Editing a minibinder against an alcohol dehydrogenase domain protein

The target was an alcohol dehydrogenase catalytic domain-containing protein from Streptomycetaceae.

Target sequence: MKAIVISAHGGPEVLTVTELPDPVPTDGEVLIRVKAFGLNHAEAYMRSGAWGQVAAVPGIECAGLVEADPSGTLAAGTKVVAILGGMGRTRNGSYAELVTVPAANVAAV

Starting minibinder: DEIEEMYRLIAKYSDLVTDDTKIFLRRSDNGKISVFTIDKKTGNVYPLKGKDPSEDVYRIAAALRRLWRRRQ

All structures and binding changes described here came from computational predictions, and none was measured.

Round 1 combined F24W, L25E, R27Y and R71Y. Per the model, binding moved downward, so the starting design remained the baseline. On the binder's first strand, E25 kept the backbone hydrogen bond to target F37 but lost leucine's contact with target L39, while Y27 gave up hydrogen bonds to the backbone of target V34 and K35. Binder W24 and the loop residue Y71 kept their predecessors' partners. Placing a charge beside hydrophobic residues may have hurt, though no single edit could be blamed.

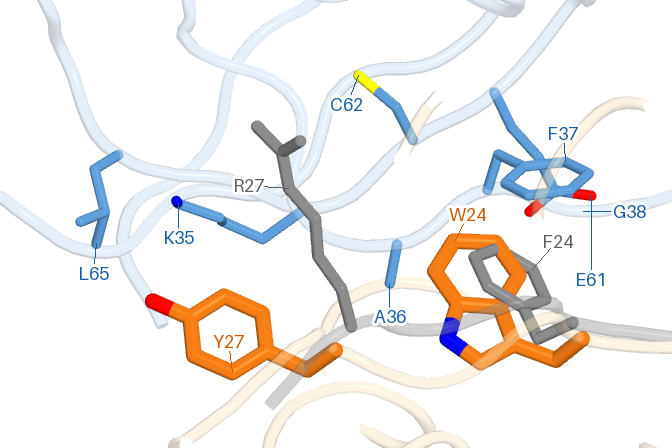
F24W and R27Y near target K35, F37 and E61, with old side chains gray, new ones orange and target residues blue. The close-ups each come from a single predicted structure, whose polar contacts are dashed; a bond that most other predictions lack is treated as absent in the text.

Round 2 tried W68V, which tended to worsen predicted binding and was dropped. From the binder's second helix, tryptophan had rested against target I60, E61, I83 and L84 and hydrogen-bonded to E61. The much smaller valine only grazed I83, probably leaving that patch uncovered with little in return.

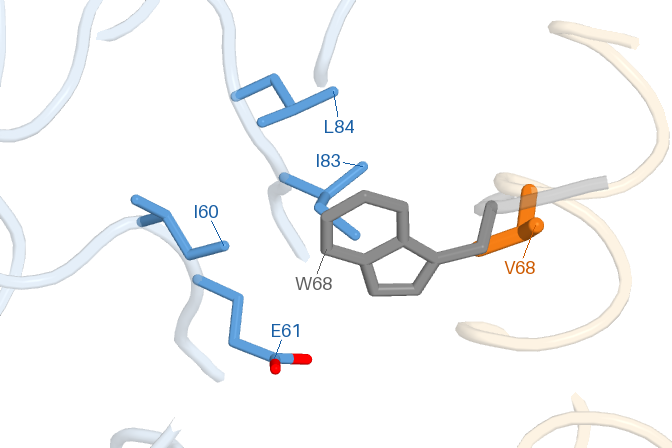
W68V beside target I60, E61, I83 and L84.

In round 3, the modelled interaction between the target and the I10F and I23L variant suffered badly, and both edits were discarded. In the binder's first helix, F10 reached target L39 but lost target I4 and F37. On the strand, binder L23 retained both packing and a backbone bond with target L39. The ring may have fitted poorly in isoleucine's space, but the two edits were not separated.

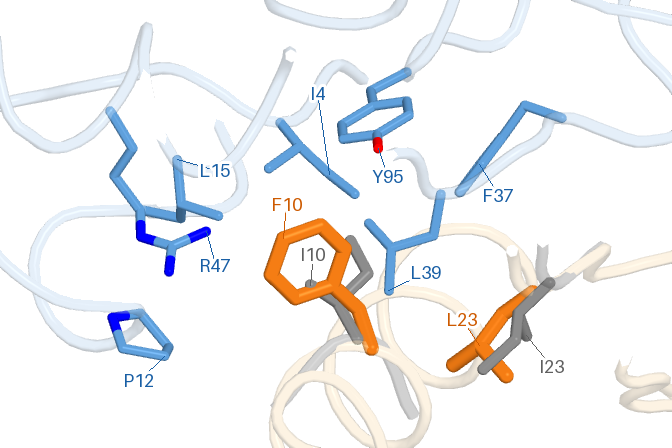
I10F and I23L among target I4, L15, F37, L39 and Y95.

Carrying V17A in round 4, the binder was predicted to bind worse than the baseline, so valine stayed. This loop residue had lain against target L39, N40 and H41, with a hydrogen bond from its backbone to H41. Alanine kept only the N40 contact, suggesting that valine's branched side chain helped seat the loop.

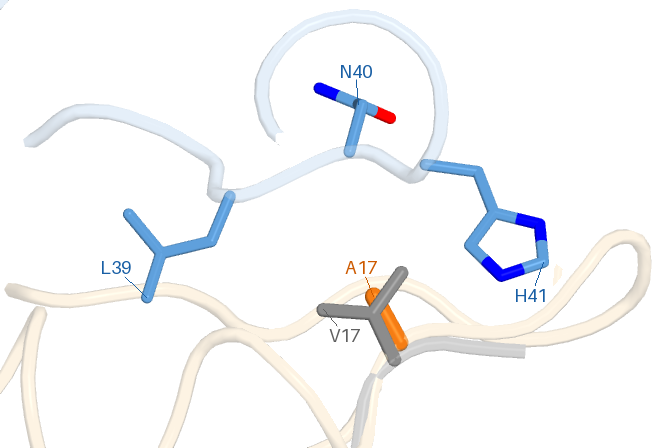
Binder edit V17A next to target L39, N40 and H41.

In round 5, the F24W variant's predicted affinity was roughly maintained, and the baseline stood. The larger ring kept the strand's contacts with target A36, F37, G38, E61 and C62, reached target A63 and hydrogen-bonded to E61. Meanwhile binder W68 stopped packing against E61, so the changes may have cancelled out. This also pointed to the other edits as the likelier trouble in round 1.

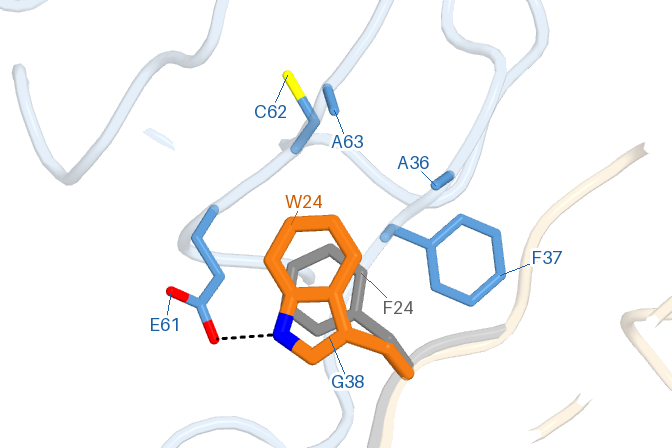
F24W with target A36, F37, G38, E61, C62 and A63.

Round 6 paired I23E with L25A, which made the binder far inferior to the baseline in computed binding. Neither was kept. The original strand residues had covered target L39 and F37 while pairing with their backbones. The model could not place the variant reliably, so its contacts were unknown, but a charge and a methyl group were plausibly poor substitutes for those hydrophobic side chains.

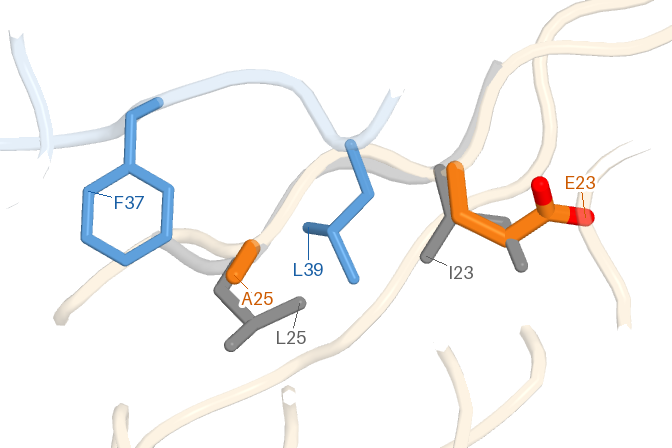
I23E and L25A near target F37 and L39.

Round 7 put D56L and A63P into the second helix. Predicted binding fell, and the baseline was unchanged. Leucine removed the salt bridge from binder D56 to target K79. Binder P63 still touched target V81 and V109, but binder W68 lost its hold on target I60 and E61. Either the missing charge pair or proline's tendency to distort helices could have been responsible.

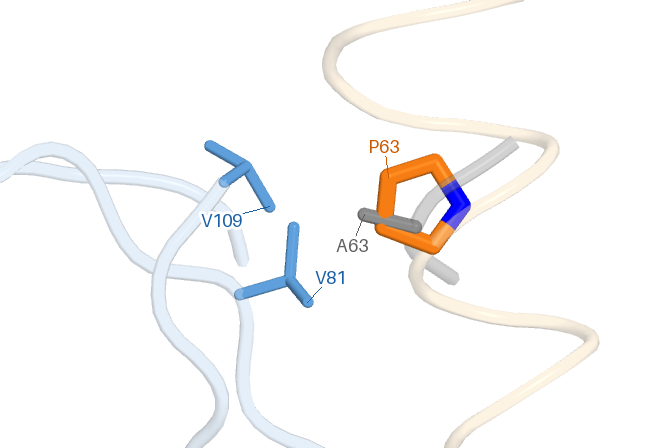
Binder edit A63P beside target V81 and V109.

Round 8 tried R27V, which tended to improve predicted binding and entered the baseline. Arginine had placed its positive charge close to target K35, also positive. Valine preserved the backbone hydrogen bond to K35, although it gave up packing there and a hydrogen bond to target V34. Relief from repulsion, perhaps helped by valine's preference for strands, apparently outweighed those losses.

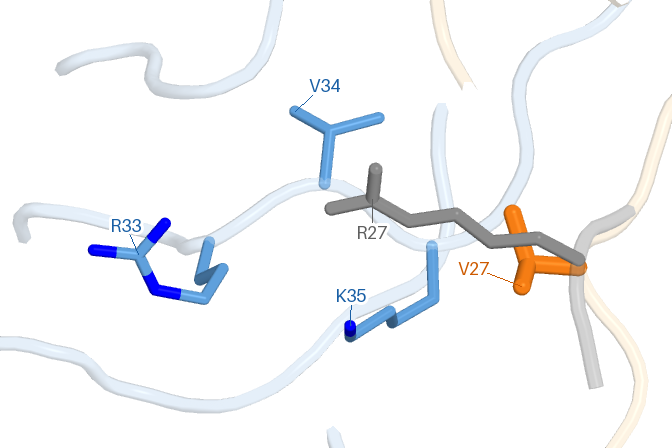
R27V alongside target R33, V34 and K35.

Round 9 brought Y7W, F24H, L25F and L67D, and the computed interaction with the target suffered heavily. The set was discarded. Binder Y7 had lain across target I4, L15, T16 and V17, binder F24 and L25 had met the strand around target F37, and binder L67 had nestled among target V81, A82, I83 and A107. Burying aspartate in that last, oily patch would probably be costly, but no dependable arrangement of the complex emerged to explain the result.

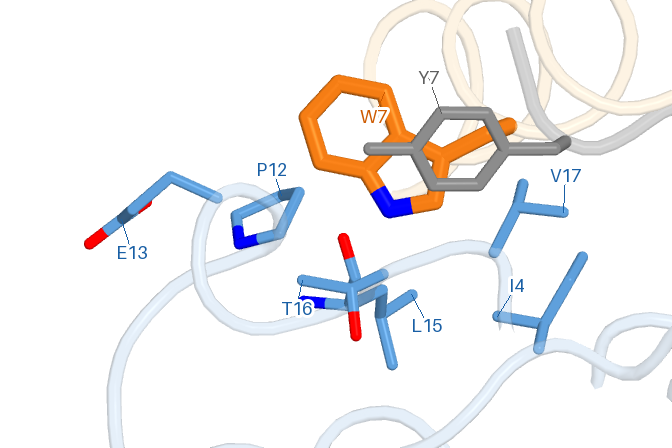
Y7W near target I4, L15, T16 and V17.

Carrying S14A, K22M, L25F and A63I in round 10, the binder was expected to bind far worse than the baseline, which stayed in place. Binder M22 still touched target E61 but could not form lysine's salt bridge. Binder F25 and I63 kept the same partners with added bulk, and position 14 remained marginal. Binder I10 also lost target I4 and F37, hinting that the packing had been disturbed along with the charge pair.

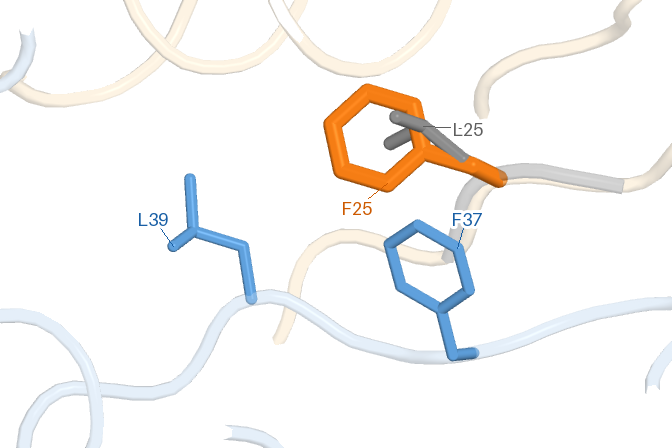
L25F against target F37 and L39.

Round 11 combined I3F, F24L, I33V and W68R. The variant's predicted affinity increased, and it became the baseline. Near the start of the first helix, binder I3 had touched target K2, I4 and A96, and phenylalanine extended that reach to A3, Y95 and E97. Binder L24 kept only target A36, binder R68 kept only target I83, and position 33 on the second strand made no lasting contact before or after.

The broader footprint of F3 was an appealing explanation, though it was not tested alone. Binder L64 also picked up target E61, perhaps softening the loss of tryptophan. Despite round 2, W68 was replaceable in this combination.

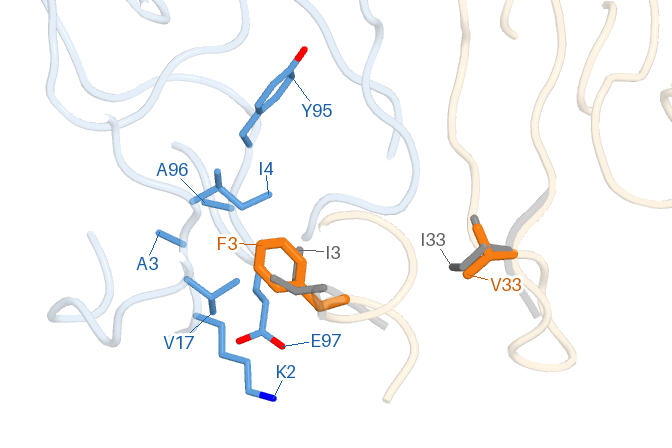
I3F and I33V, with target K2, A3, I4, Y95, A96 and E97.

In round 12, L25V left the binder far inferior to the baseline in predicted binding and was rejected. Valine kept the backbone bond and packing with target F37 but fell short of target L39. Binder I10 also lost target L15 and L39. Shortening this side chain by a single carbon seemed to loosen a hydrophobic cluster shared by the binder's strand and first helix.

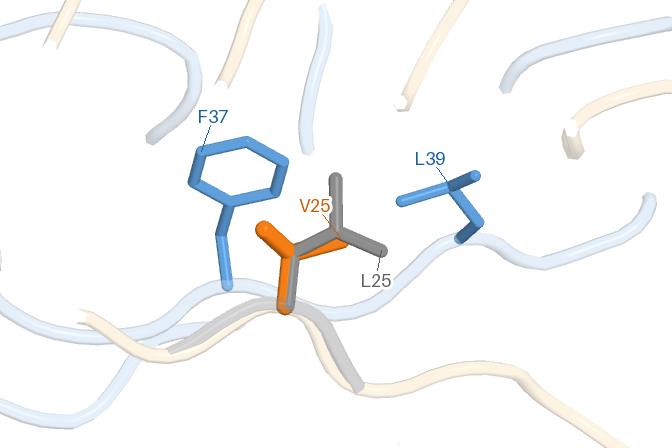
L25V beside target F37 and L39.

Round 13 made the edits F3I, V17P, I23L and R26M. Per the model, binding moved sharply downward, and none was retained. Binder I3 returned to its smaller footprint, and binder P17 lost the hydrogen bond to target H41. The backbone bonds to target L39 and F37 passed from binder positions 23 and 25 to 24 and 26. The strand had apparently slipped by one residue, which could have upset the surrounding fit.

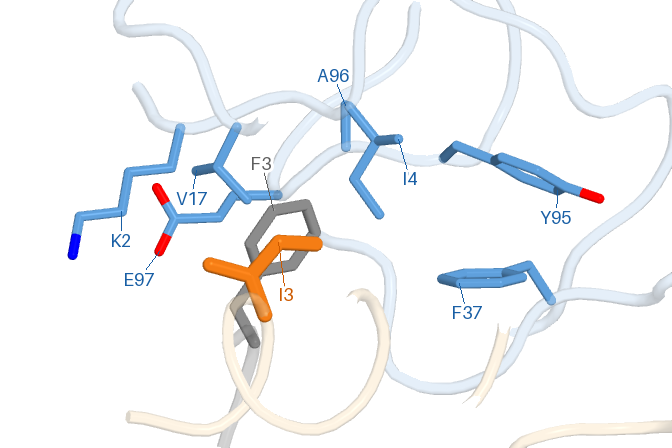
F3I among target K2, I4, Y95, A96 and E97.

Round 14 tried I10V, Y13M, R59D and A63F, which together greatly worsened predicted binding and were dropped. Binder V10 lost target L15 and L39 while gaining I4, and binder M13, like the tyrosine before it, only brushed L39. In the second helix, D59 lost a faint contact with target V109, while F63 spread onto target A107 and V109. The binder's loop also lost its backbone bond to target H41. Less bulk at position 10 or more at 63 might have unsettled the interface.

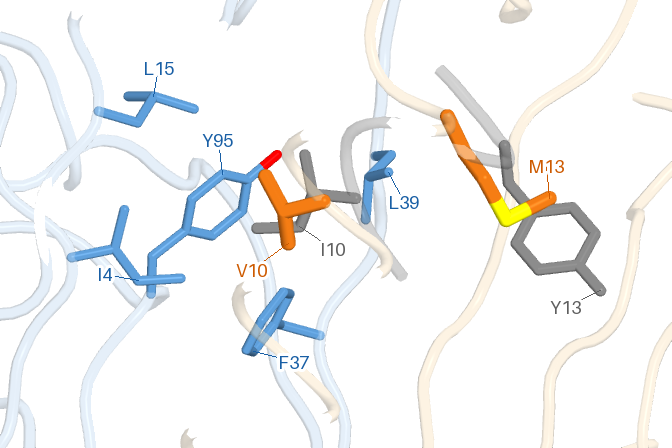
I10V and Y13M near target I4, L15, F37, L39 and Y95.

Round 15 tested L25F alone. Computed affinity decreased steeply, so leucine stayed. Phenylalanine retained the backbone bond to target F37 and touched both F37 and L39, yet binder I10 lost target L15 and L39, just as with L25V. With both a smaller and a larger hydrophobic residue faring badly, position 25 appeared to need leucine's particular shape.

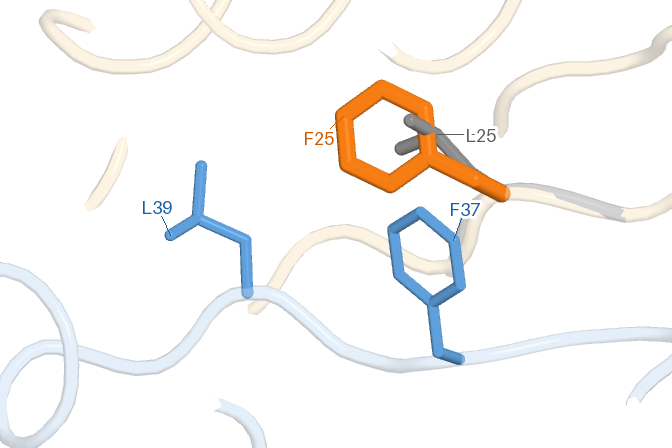
L25F with target F37 and L39.

In round 16, R70N left the binder about on par with the baseline in modelled binding and was not adopted. At this spot near the end of the second helix, neither side chain held a stable contact with the target, which likely explained the indifference.

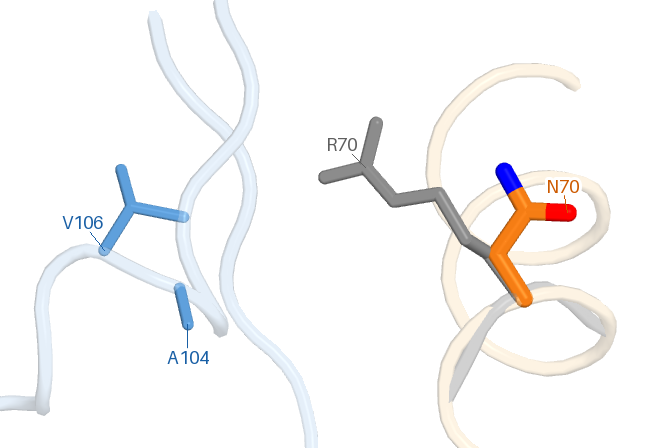
R70N with target A104 and V106.

After A11G in round 17, predicted binding moved neither clearly up nor down, and alanine was retained. Both versions of this first-helix residue merely skimmed target P12, so the methyl group probably contributed little to the interface.

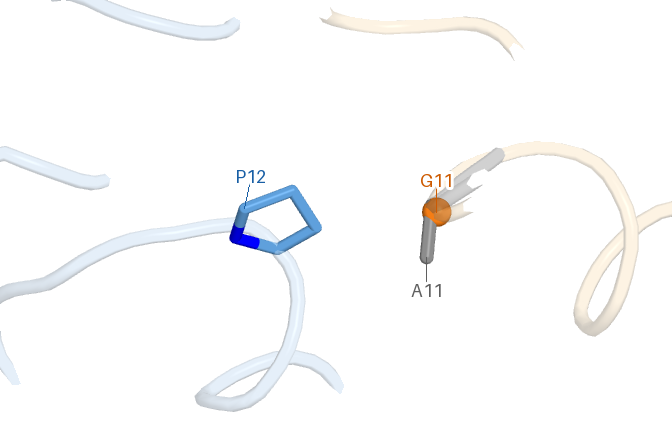
A11G near target P12.

Round 18 tried G43A with D56E, a pair that tended to improve predicted binding and joined the baseline. Binder E56 preserved the salt bridge to target K79 and, being longer, also lay against that lysine. Binder L24 gained contact with target F37. Position 43 on the third strand had no persistent target contact either way, although alanine might have steadied the fold. Either edit could have supplied the gain.

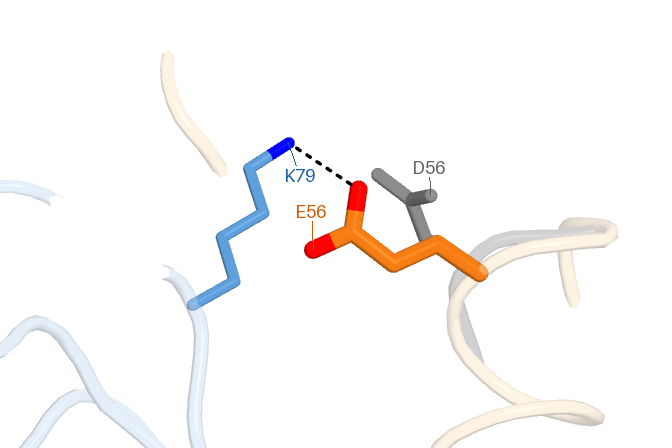
D56E beside target K79.

The best design overall carried I3F, F24L, R27V, I33V, G43A, D56E and W68R. It was predicted to bind far better than the start, with a confidently modelled interface.

Final sequence: DEFEEMYRLIAKYSDLVTDDTKILLRVSDNGKVSVFTIDKKTANVYPLKGKDPSEEVYRIAAALRRLRRRRQ

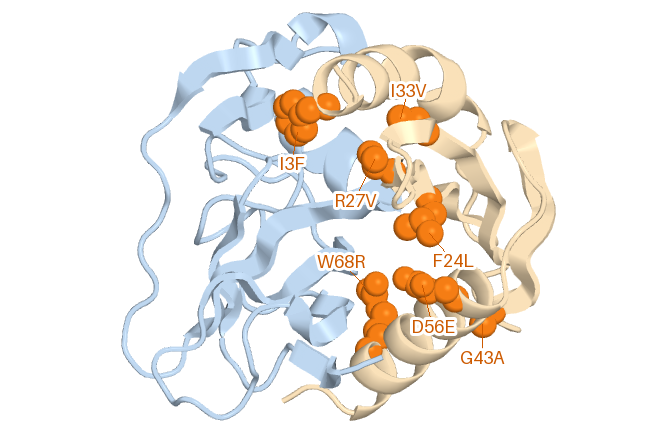
The whole final complex, with the target pale blue, the binder pale orange and side chains that differ from the start as orange spheres.

The predictions favored a binder whose first strand paired with target L39, F37 and K35 through positions 23, 25 and 27. Leucine at 25 was the clearest side-chain preference, apparently working with binder I10 and I23 to cover the hydrophobic surface around target F37 and L39. Neutral valine suited position 27 better than arginine, and valine suited loop position 17 better than alanine.

Around that core, the favored design placed aromatic F3 and Y7 near target I4, small A63 and hydrophobic L67 against target V81, and complementary charges at K22 and E56, facing target E61 and K79 respectively. Those preferences were less certain because they came from combined edits. Binder positions 11, 24 and 70 tolerated some change. The predictions argued against resizing L25 or shrinking position 68 to valine and, more tentatively, against putting acidic residues on hydrophobic patches, removing the salt bridges, or introducing proline into the contact loop or second helix.